# Changing a nanobody against CutA

The target was the divalent-cation tolerance protein CutA from Candidatus Verstraetearchaeota.

Target sequence: MYAVVFITVGSKDEAHRIAHELVNKGLAACINIIGGVESVFYWQGKIETAPEHLLIVKTTKDRLDLLVKRTKELHTYSVPEIIWFTLEGGLKEYLDWIKNSTERA

Starting nanobody, numbered sequentially rather than by an antibody scheme: QVQLVESGGGLVQAGGSLRLSCAASGRTSSIVYMAWFRRAPGKEREFVAAIYGSDGSTYYTDSVKGRFTISRDHAKNTVSLQMNSLRPEDTAVYYCAAERKSGRPRGGSTSWGQGTRVTVSA

Predicted starting complex, target first:
């Protein structure tokens, strides 16, 4: 089973460190890093905004527990946004590549 | 609530070495990682190296890999940057930073030191 994980990160340097760590450890096959994200949210009675980076992570479901644990260790938010959904399908050769890339020891 | 004091900057010839030190005091329990940044004249501040409190993992910008080593002493309140094989392009003001968790749903908190000047002559 394959998953796409969304992770938001507050700084470019932190986004790059998390992305490189997850790929180097075989917890993700590929991560897109998208800058220019502006987040709007409610906090303590006010609408606030924050600039962020979005990580779009391609991985397998059996790596998710370790991926979440490692992301939390590197993340500077108290409760980071780490959310995912299962891929219903994709190009077979690409999905095979995700599986092979996340099976490293 | 975290104070950072850098030391160890100075003038050194190319190929030489310097060791920077950063002492943290105050509320240090929420620090996720400590880092060094640098700002060269006319340039933006750039990341150099970081060390994480959780497991001691280290990260470096590409231009310093193999030459600089970030480390933490046993007390974990002092972080050092050993800079070897220095080049003129390493000339900058080096800043210590501590990145802390905040109570906000989005955002951490950065504490900065005053900076220490490193000059590498040809």
């Amino acid at each position: 089973m394959y998953a796409v994980v969304f992770i938001t990160v507050g700084s470019k340097d932190e986004a790059h460190r998390i992305a490189h760590e997850l790929v180097n450890k075989g917890l993700a096959a590929c991560i897109n890093i998208i800058g220019g994200v502006e987040s709007v949210f409610y906090w303590q009675g006010k609408i606030e905004t924050a600039p962020e980076h979005l990580l779009i992570v391609k991985t397998t479901k059996d790596r998710l527990d370790l991926l979440v644990k490692r992301t939390k260790e590197l993340h500077t938010y108290s409760v980071p946004e780490i959310i995912w959904f299962t891929l219903e399908g994709g190009l077979k050769e690409y999905l095979d590549w995700i599986k092979n890339s996340t099976e490293r020891a | 609530q975290v104070q950072l004091v850098e030391s160890g900057g100075g003038l050194v010839q190319a190929g030489g070495s310097l060791r920077l030190s950063c002492a943290a005091s105050g509320r240090t329990s929420s620090i996720v990682y400590m880092a060094w940044f640098r700002r060269a004249p006319g340039k933006e501040r750039e990341f150099v190296a970081a060390i994480y409190g959780s497991d001691g993992s280290t990260y470096y910008t590409d231009s310093v890999k193999g030459r600089f080593t970030i480390s933490r002493d046993h007390a974990k309140n002092t972080v050092s940057l050993q800079m070897n094989s220095l080049r003129p392009e390493d000339t900058a003001v080096y800043y210590c930073a501590a990145e802390r968790k905040s109570g906000r749903p989005r955002g951490g908190s950065t504490s900065w030191g005053q900076g220490t000047r490193v000059t590498v002559s040809a």

All structures and outcomes here were computed, and none was tested experimentally.

1. The first variant made A50D/R104W in the starting nanobody, the initial template. Binder A50 in CDR2 grazed target R17, while R104 in CDR3 lay against target W43 and formed a salt bridge with E48. The result was a large predicted loss. No reliable pose emerged, so the cause was unclear, though burying an acid or removing the salt bridge could have been costly.

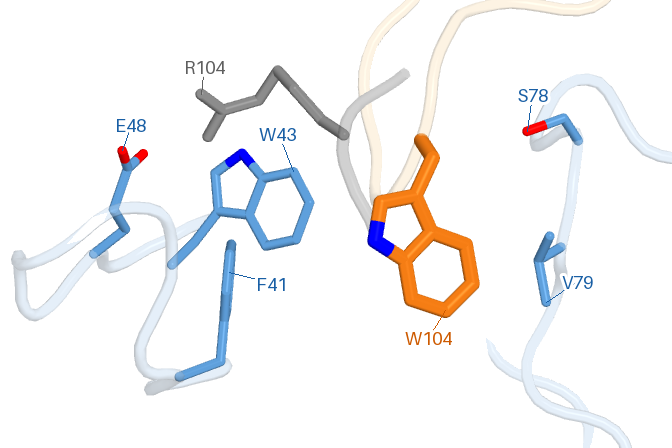
R104W near target W43 and E48, with the old side chain gray, the new one orange and target residues blue. In every panel, a dashed line is a polar contact in that particular model; the description keeps to bonds found in a majority of the models.

2. Y59F/K101R changed a CDR2 tyrosine that touched target R17 and hydrogen-bonded to E21, and a CDR3 lysine that bonded to the target backbone at H75 and Y77. Predicted affinity rose, and this became the template. F59 rested against target R17, E21 and L74, R101 kept the backbone bonds, and binder Y52 gained one to target L74. Nonpolar packing may have suited position 59 better than a hydroxyl.

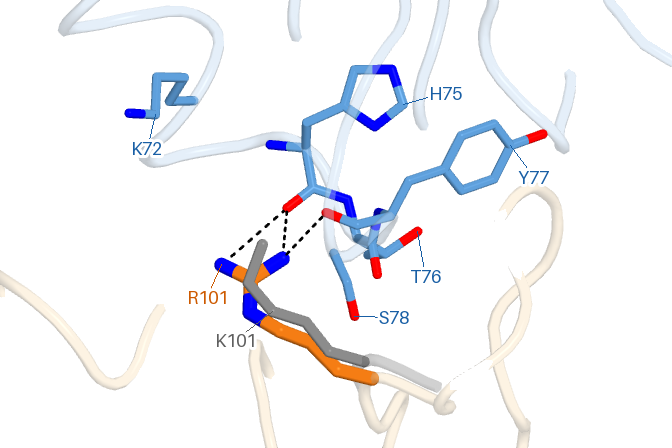
K101R beside target H75, T76 and Y77.

3. Y33Q/Y52Q replaced two tyrosines. Y33 in CDR1 hydrogen-bonded to target E14 and contacted R17 and T76, while Y52 in CDR2 packed and hydrogen-bonded with target R17 and L74. Predicted binding was far weaker. The model could not place the binder confidently, perhaps because flexible glutamines supplied too little packing surface.

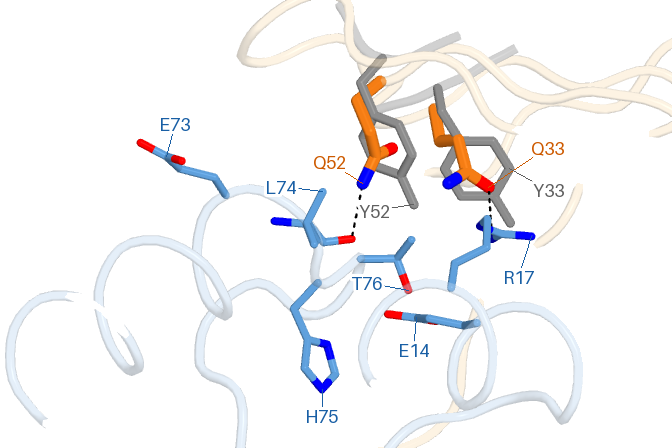
Y33Q and Y52Q near target E14, R17, L74 and T76.

4. Y52G/R101P altered the tyrosine against target R17 and L74 and the arginine bonded to the target backbone at H75 and Y77. Predicted affinity fell sharply, and the pose was uncertain. Proline cannot donate those backbone bonds and glycine offers no side chain, so either change could have been responsible.

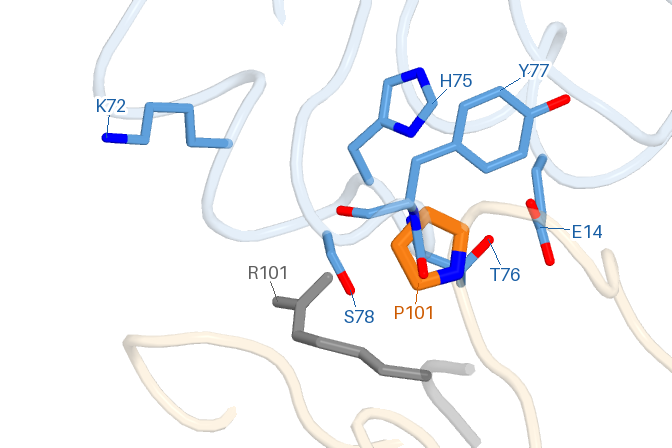
R101P, laid onto the template's pose, near target H75, T76 and Y77.

5. Next came Y33W/R106H. Y33 touched target E14, R17 and T76. R106 in CDR3 formed salt bridges with target E52 and E81, hydrogen-bonded to T8 and lay against F41 and Y77. The predicted effect was negative. W33 kept only target T76, and H106 hydrogen-bonded to target E52 but made neither salt bridge. This acidic patch probably suited arginine's charge and reach, although W33 may have shared the blame.

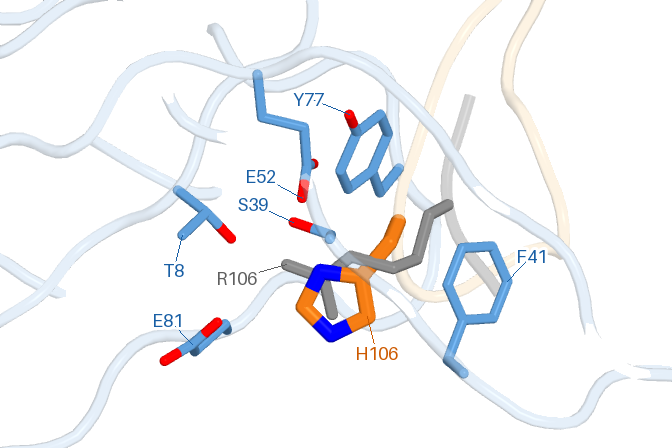
R106H among target T8, F41, E52, Y77 and E81.

6. A50E/S102Q changed the alanine at the edge of target R17 and a CDR3 serine whose backbone bonded to target S78. This variant was expected to be a much weaker binder. It gave no dependable pose to explain why. An acid near R17 might seem attractive, but position 50 may have been too enclosed for a charge.

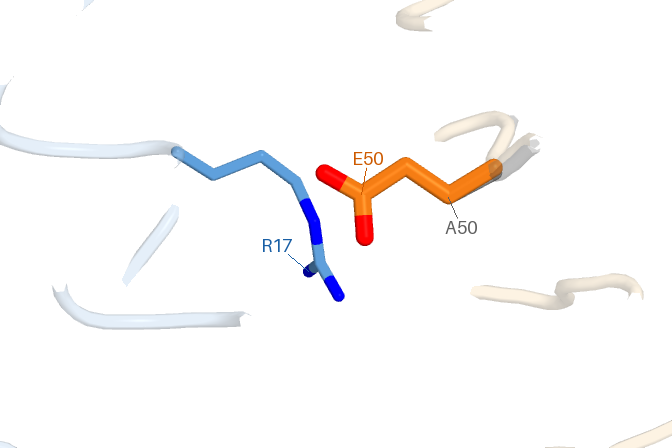
A50E, laid onto the template's pose, beside target R17.

7. In S57R/R101L, the original CDR2 serine hydrogen-bonded to target R70, and R101 held the target backbone at H75 and Y77. A large predicted loss followed. R57 formed salt bridges with target E21 and E73 but sat near the positive R70, while L101 only rested on target T76. Repulsion and the missing backbone bonds plausibly outweighed the new pairings.

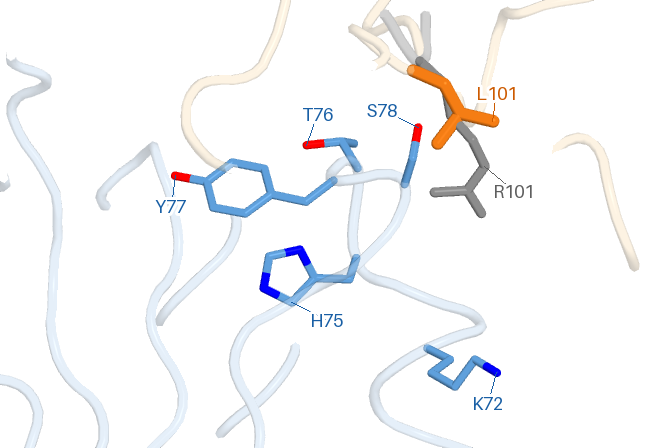
R101L near target H75, T76 and Y77.

8. E99D/S102D altered CDR3, where E99 touched target T76 near the like-charged E14, and the S102 backbone bonded to target S78. Predicted binding weakened. D99 kept the same neighbours, D102 only brushed target S78, and binder Y33 lost target E14. Shortening the acid apparently left the repulsion unresolved.

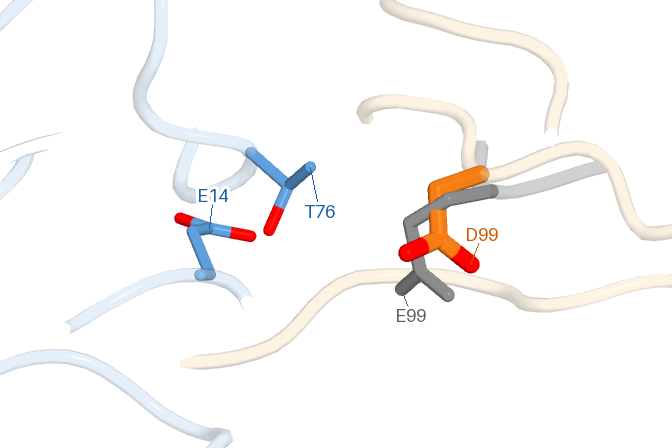
E99D near target E14 and T76.

9. F59Y/R104N changed the ring lying on target R17, E21 and L74 and the arginine engaging target W43 and E48. Predicted affinity fell. Y59 hydrogen-bonded to target E21 and R70, and N104 kept target W43 but exchanged the E48 salt bridge for a hydrogen bond. The new polar contacts may not have repaid the cost of shedding water and losing a charge pair.

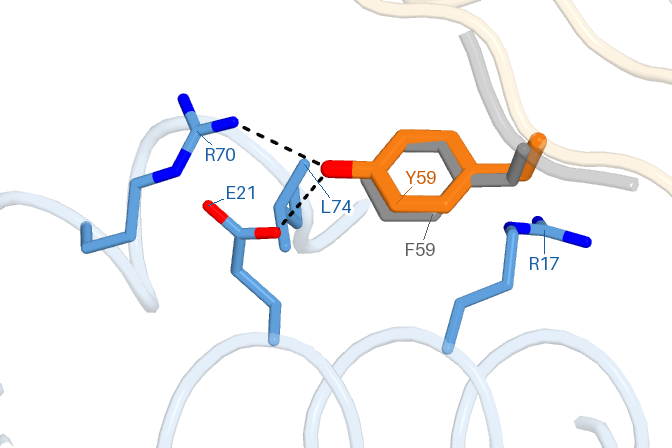
F59Y among target R17, E21, R70 and L74.

10. G53M/G107H replaced two glycines: G53 in CDR2 had no lasting target contact, and G107 in CDR3 skimmed target Y77. The variant brought a predicted gain and became the template. H107 reached target A50 and the binder's R106 backbone bonded to target Y77, though binder contacts from S102 to target S78 and from R104 to target W43 disappeared. M53 still lacked a steady partner, so H107 was the likelier contributor, but either change might have stiffened its loop.

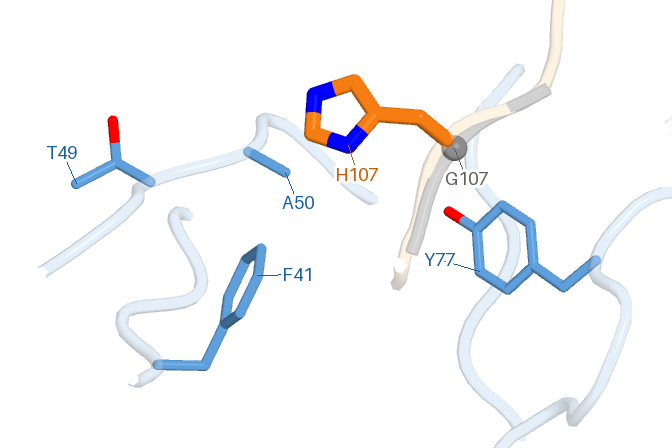
G107H near target F41, A50 and Y77.

11. Y52M/R101Q exchanged the tyrosine on target R17 and L74 and the arginine along target H75, T76 and Y77. The predicted effect was strongly negative. Without a trustworthy pose, contacts could not explain it, but the result fitted a preference for a long, positive side chain at binder position 101.

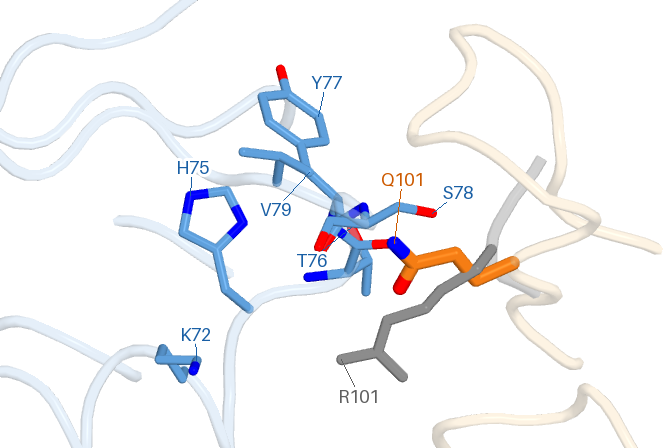
R101Q, laid onto the template's pose, beside target H75, T76 and Y77.

12. R104D/H107G reversed the charge paired with target E48 and removed the side chain touching target A50. Predicted binding was much weaker. D104 lay against target W43, G107 made only glancing contacts, and binder R106 lost its bond to target T8. An acid near target E48 and a looser loop probably both mattered.

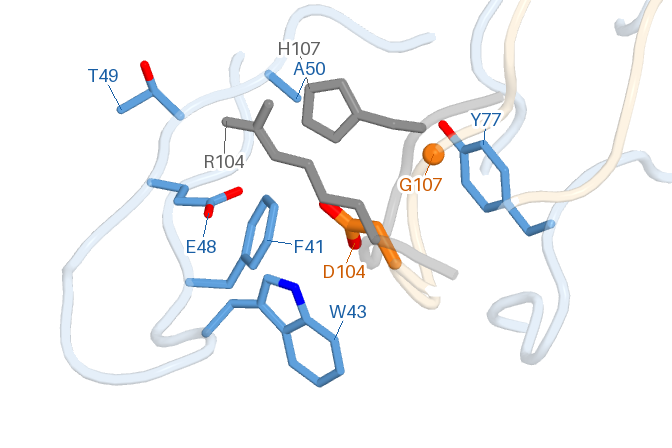
R104D and H107G near target W43, E48, A50 and Y77.

13. A50Y/R104K enlarged the alanine bordering target R17 and swapped the arginine paired with target E48. Predicted affinity dropped steeply. K104 preserved the salt bridge and Y50 pressed on target R17, but binder framework residue F47 lost target D13 and R17, and binder Y33 lost its bond to target E14. Crowding by Y50 seemed the likelier cause.

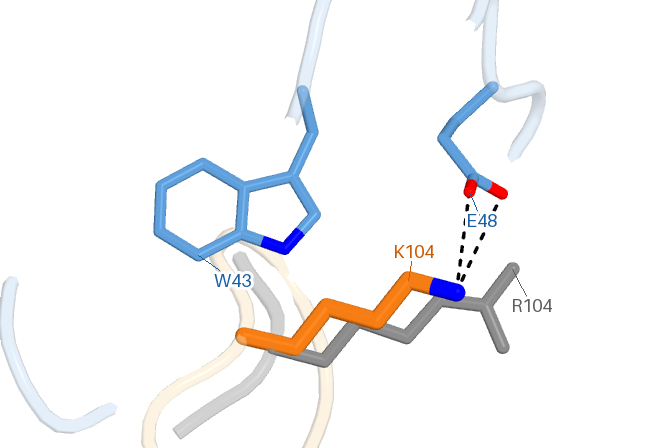
R104K beside target W43 and E48.

14. A50V/D55Q changed the same alanine by target R17 and a CDR2 aspartate that paired with target R70 near the like-charged E73. Predicted binding was essentially unchanged, and the template stayed. V50 took over binder F47's contact with target R17, and Q55 bonded to the target E73 backbone. Losing an attraction and a repulsion together may have balanced out.

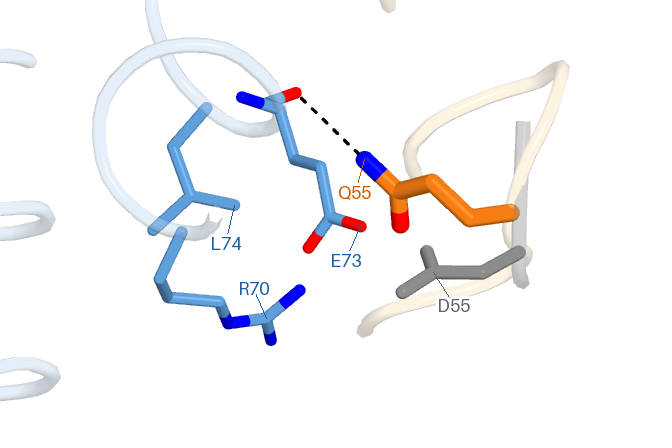
D55Q near target R70, E73 and L74.

15. Y52L/G108L replaced the tyrosine bonded to target R17 and the L74 backbone, and a CDR3 glycine that scarcely met target Y77. Predicted binding was stronger, making this the template. L52 kept contact with target L74, and L108 reached target G10 and S11. Binder Y33 moved its hydrogen bond from target E14 to the L74 backbone. The smaller residue at 52 may have made room for Y33 while L108 widened the interface.

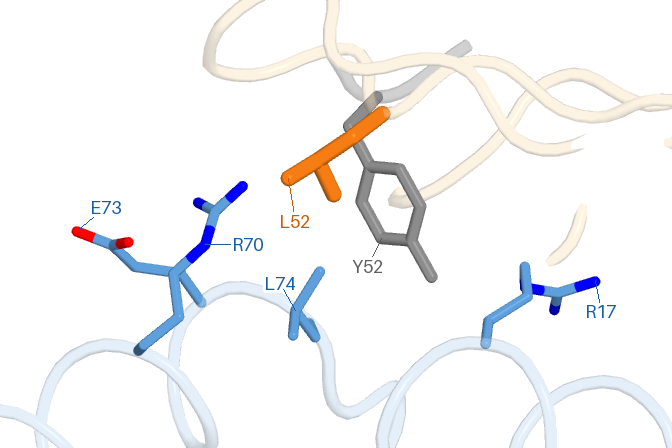
Y52L near target R17 and L74.

16. L52Y/F59Y restored two tyrosines, where L52 touched target L74 and F59 touched target R17 and L74. The outcome was a predicted loss. Y52 regained its earlier bonds and Y59 bonded to target E21 and R70, but binder Y33 left target L74 for E14. Again, extra hydroxyls seemed to suit this patch less than nonpolar packing.

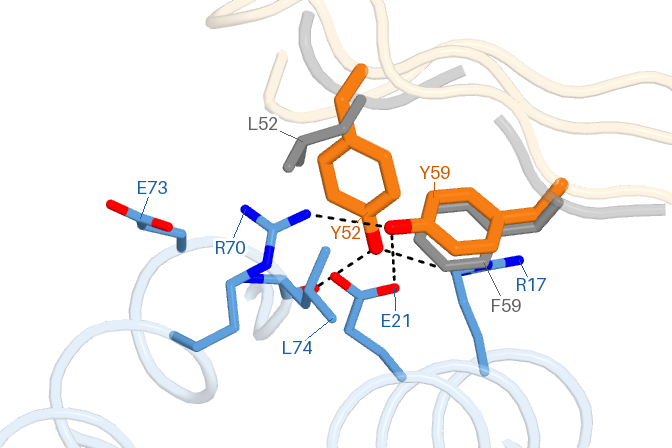
L52Y and F59Y among target R17, E21, R70 and L74.

17. Y33F/R104Y changed the tyrosine that contacted target R17 and T76 and bonded to the L74 backbone, plus the arginine paired with target E48. A far weaker binder was expected. F33 still lay on target R17 and L74 and Y104 met target W43, but the backbone bond and salt bridge vanished, as did binder R106's bond to target T8. Ring packing apparently could not replace these polar contacts.

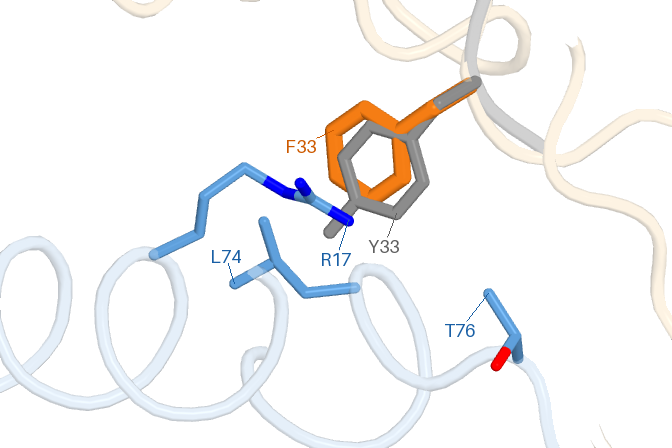
Y33F near target R17, L74 and T76.

The best design was variant 15, carrying Y52L/G53M/Y59F/K101R/G107H/G108L, with far stronger predicted binding than the starting nanobody.

Final sequence: QVQLVESGGGLVQAGGSLRLSCAASGRTSSIVYMAWFRRAPGKEREFVAAILMSDGSTFYTDSVKGRFTISRDHAKNTVSLQMNSLRPEDTAVYYCAAERRSGRPRHLSTSWGQGTRVTVSA

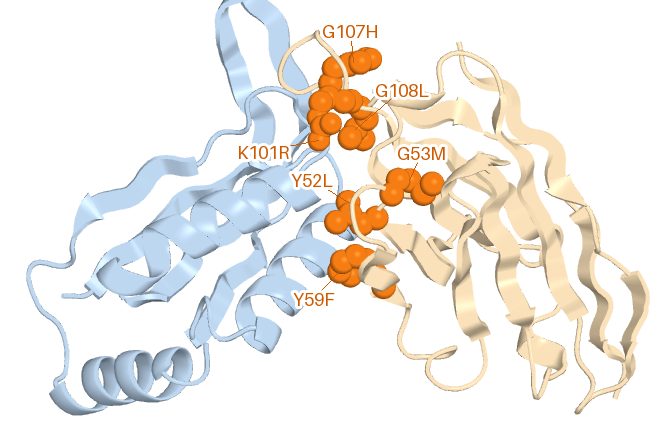
The final complex, with the target pale blue, the binder pale orange and side chains that differ from the start as orange spheres.

Against this target, the predictions favored a positively charged CDR3: R106 paired with target E52 and E81, R104 with target E48, and R101 bonded to the target backbone at H75. Binder P105 covered target F41 and W43, and L108 reached target G10 and S11. Around target R17 and L74, they favored tyrosine at binder position 33, whose hydroxyl could reach the backbone, with nonpolar leucine at 52 and phenylalanine at 59. Binder D55 and S57 held target R70, though the salt bridge appeared dispensable.

The predictions disfavored acidic or bulky residues at binder position 50, uncharged ones at 101, and replacements for Y33, R104 or R106. Because every variant combined two changes, each of these preferences remained an inference.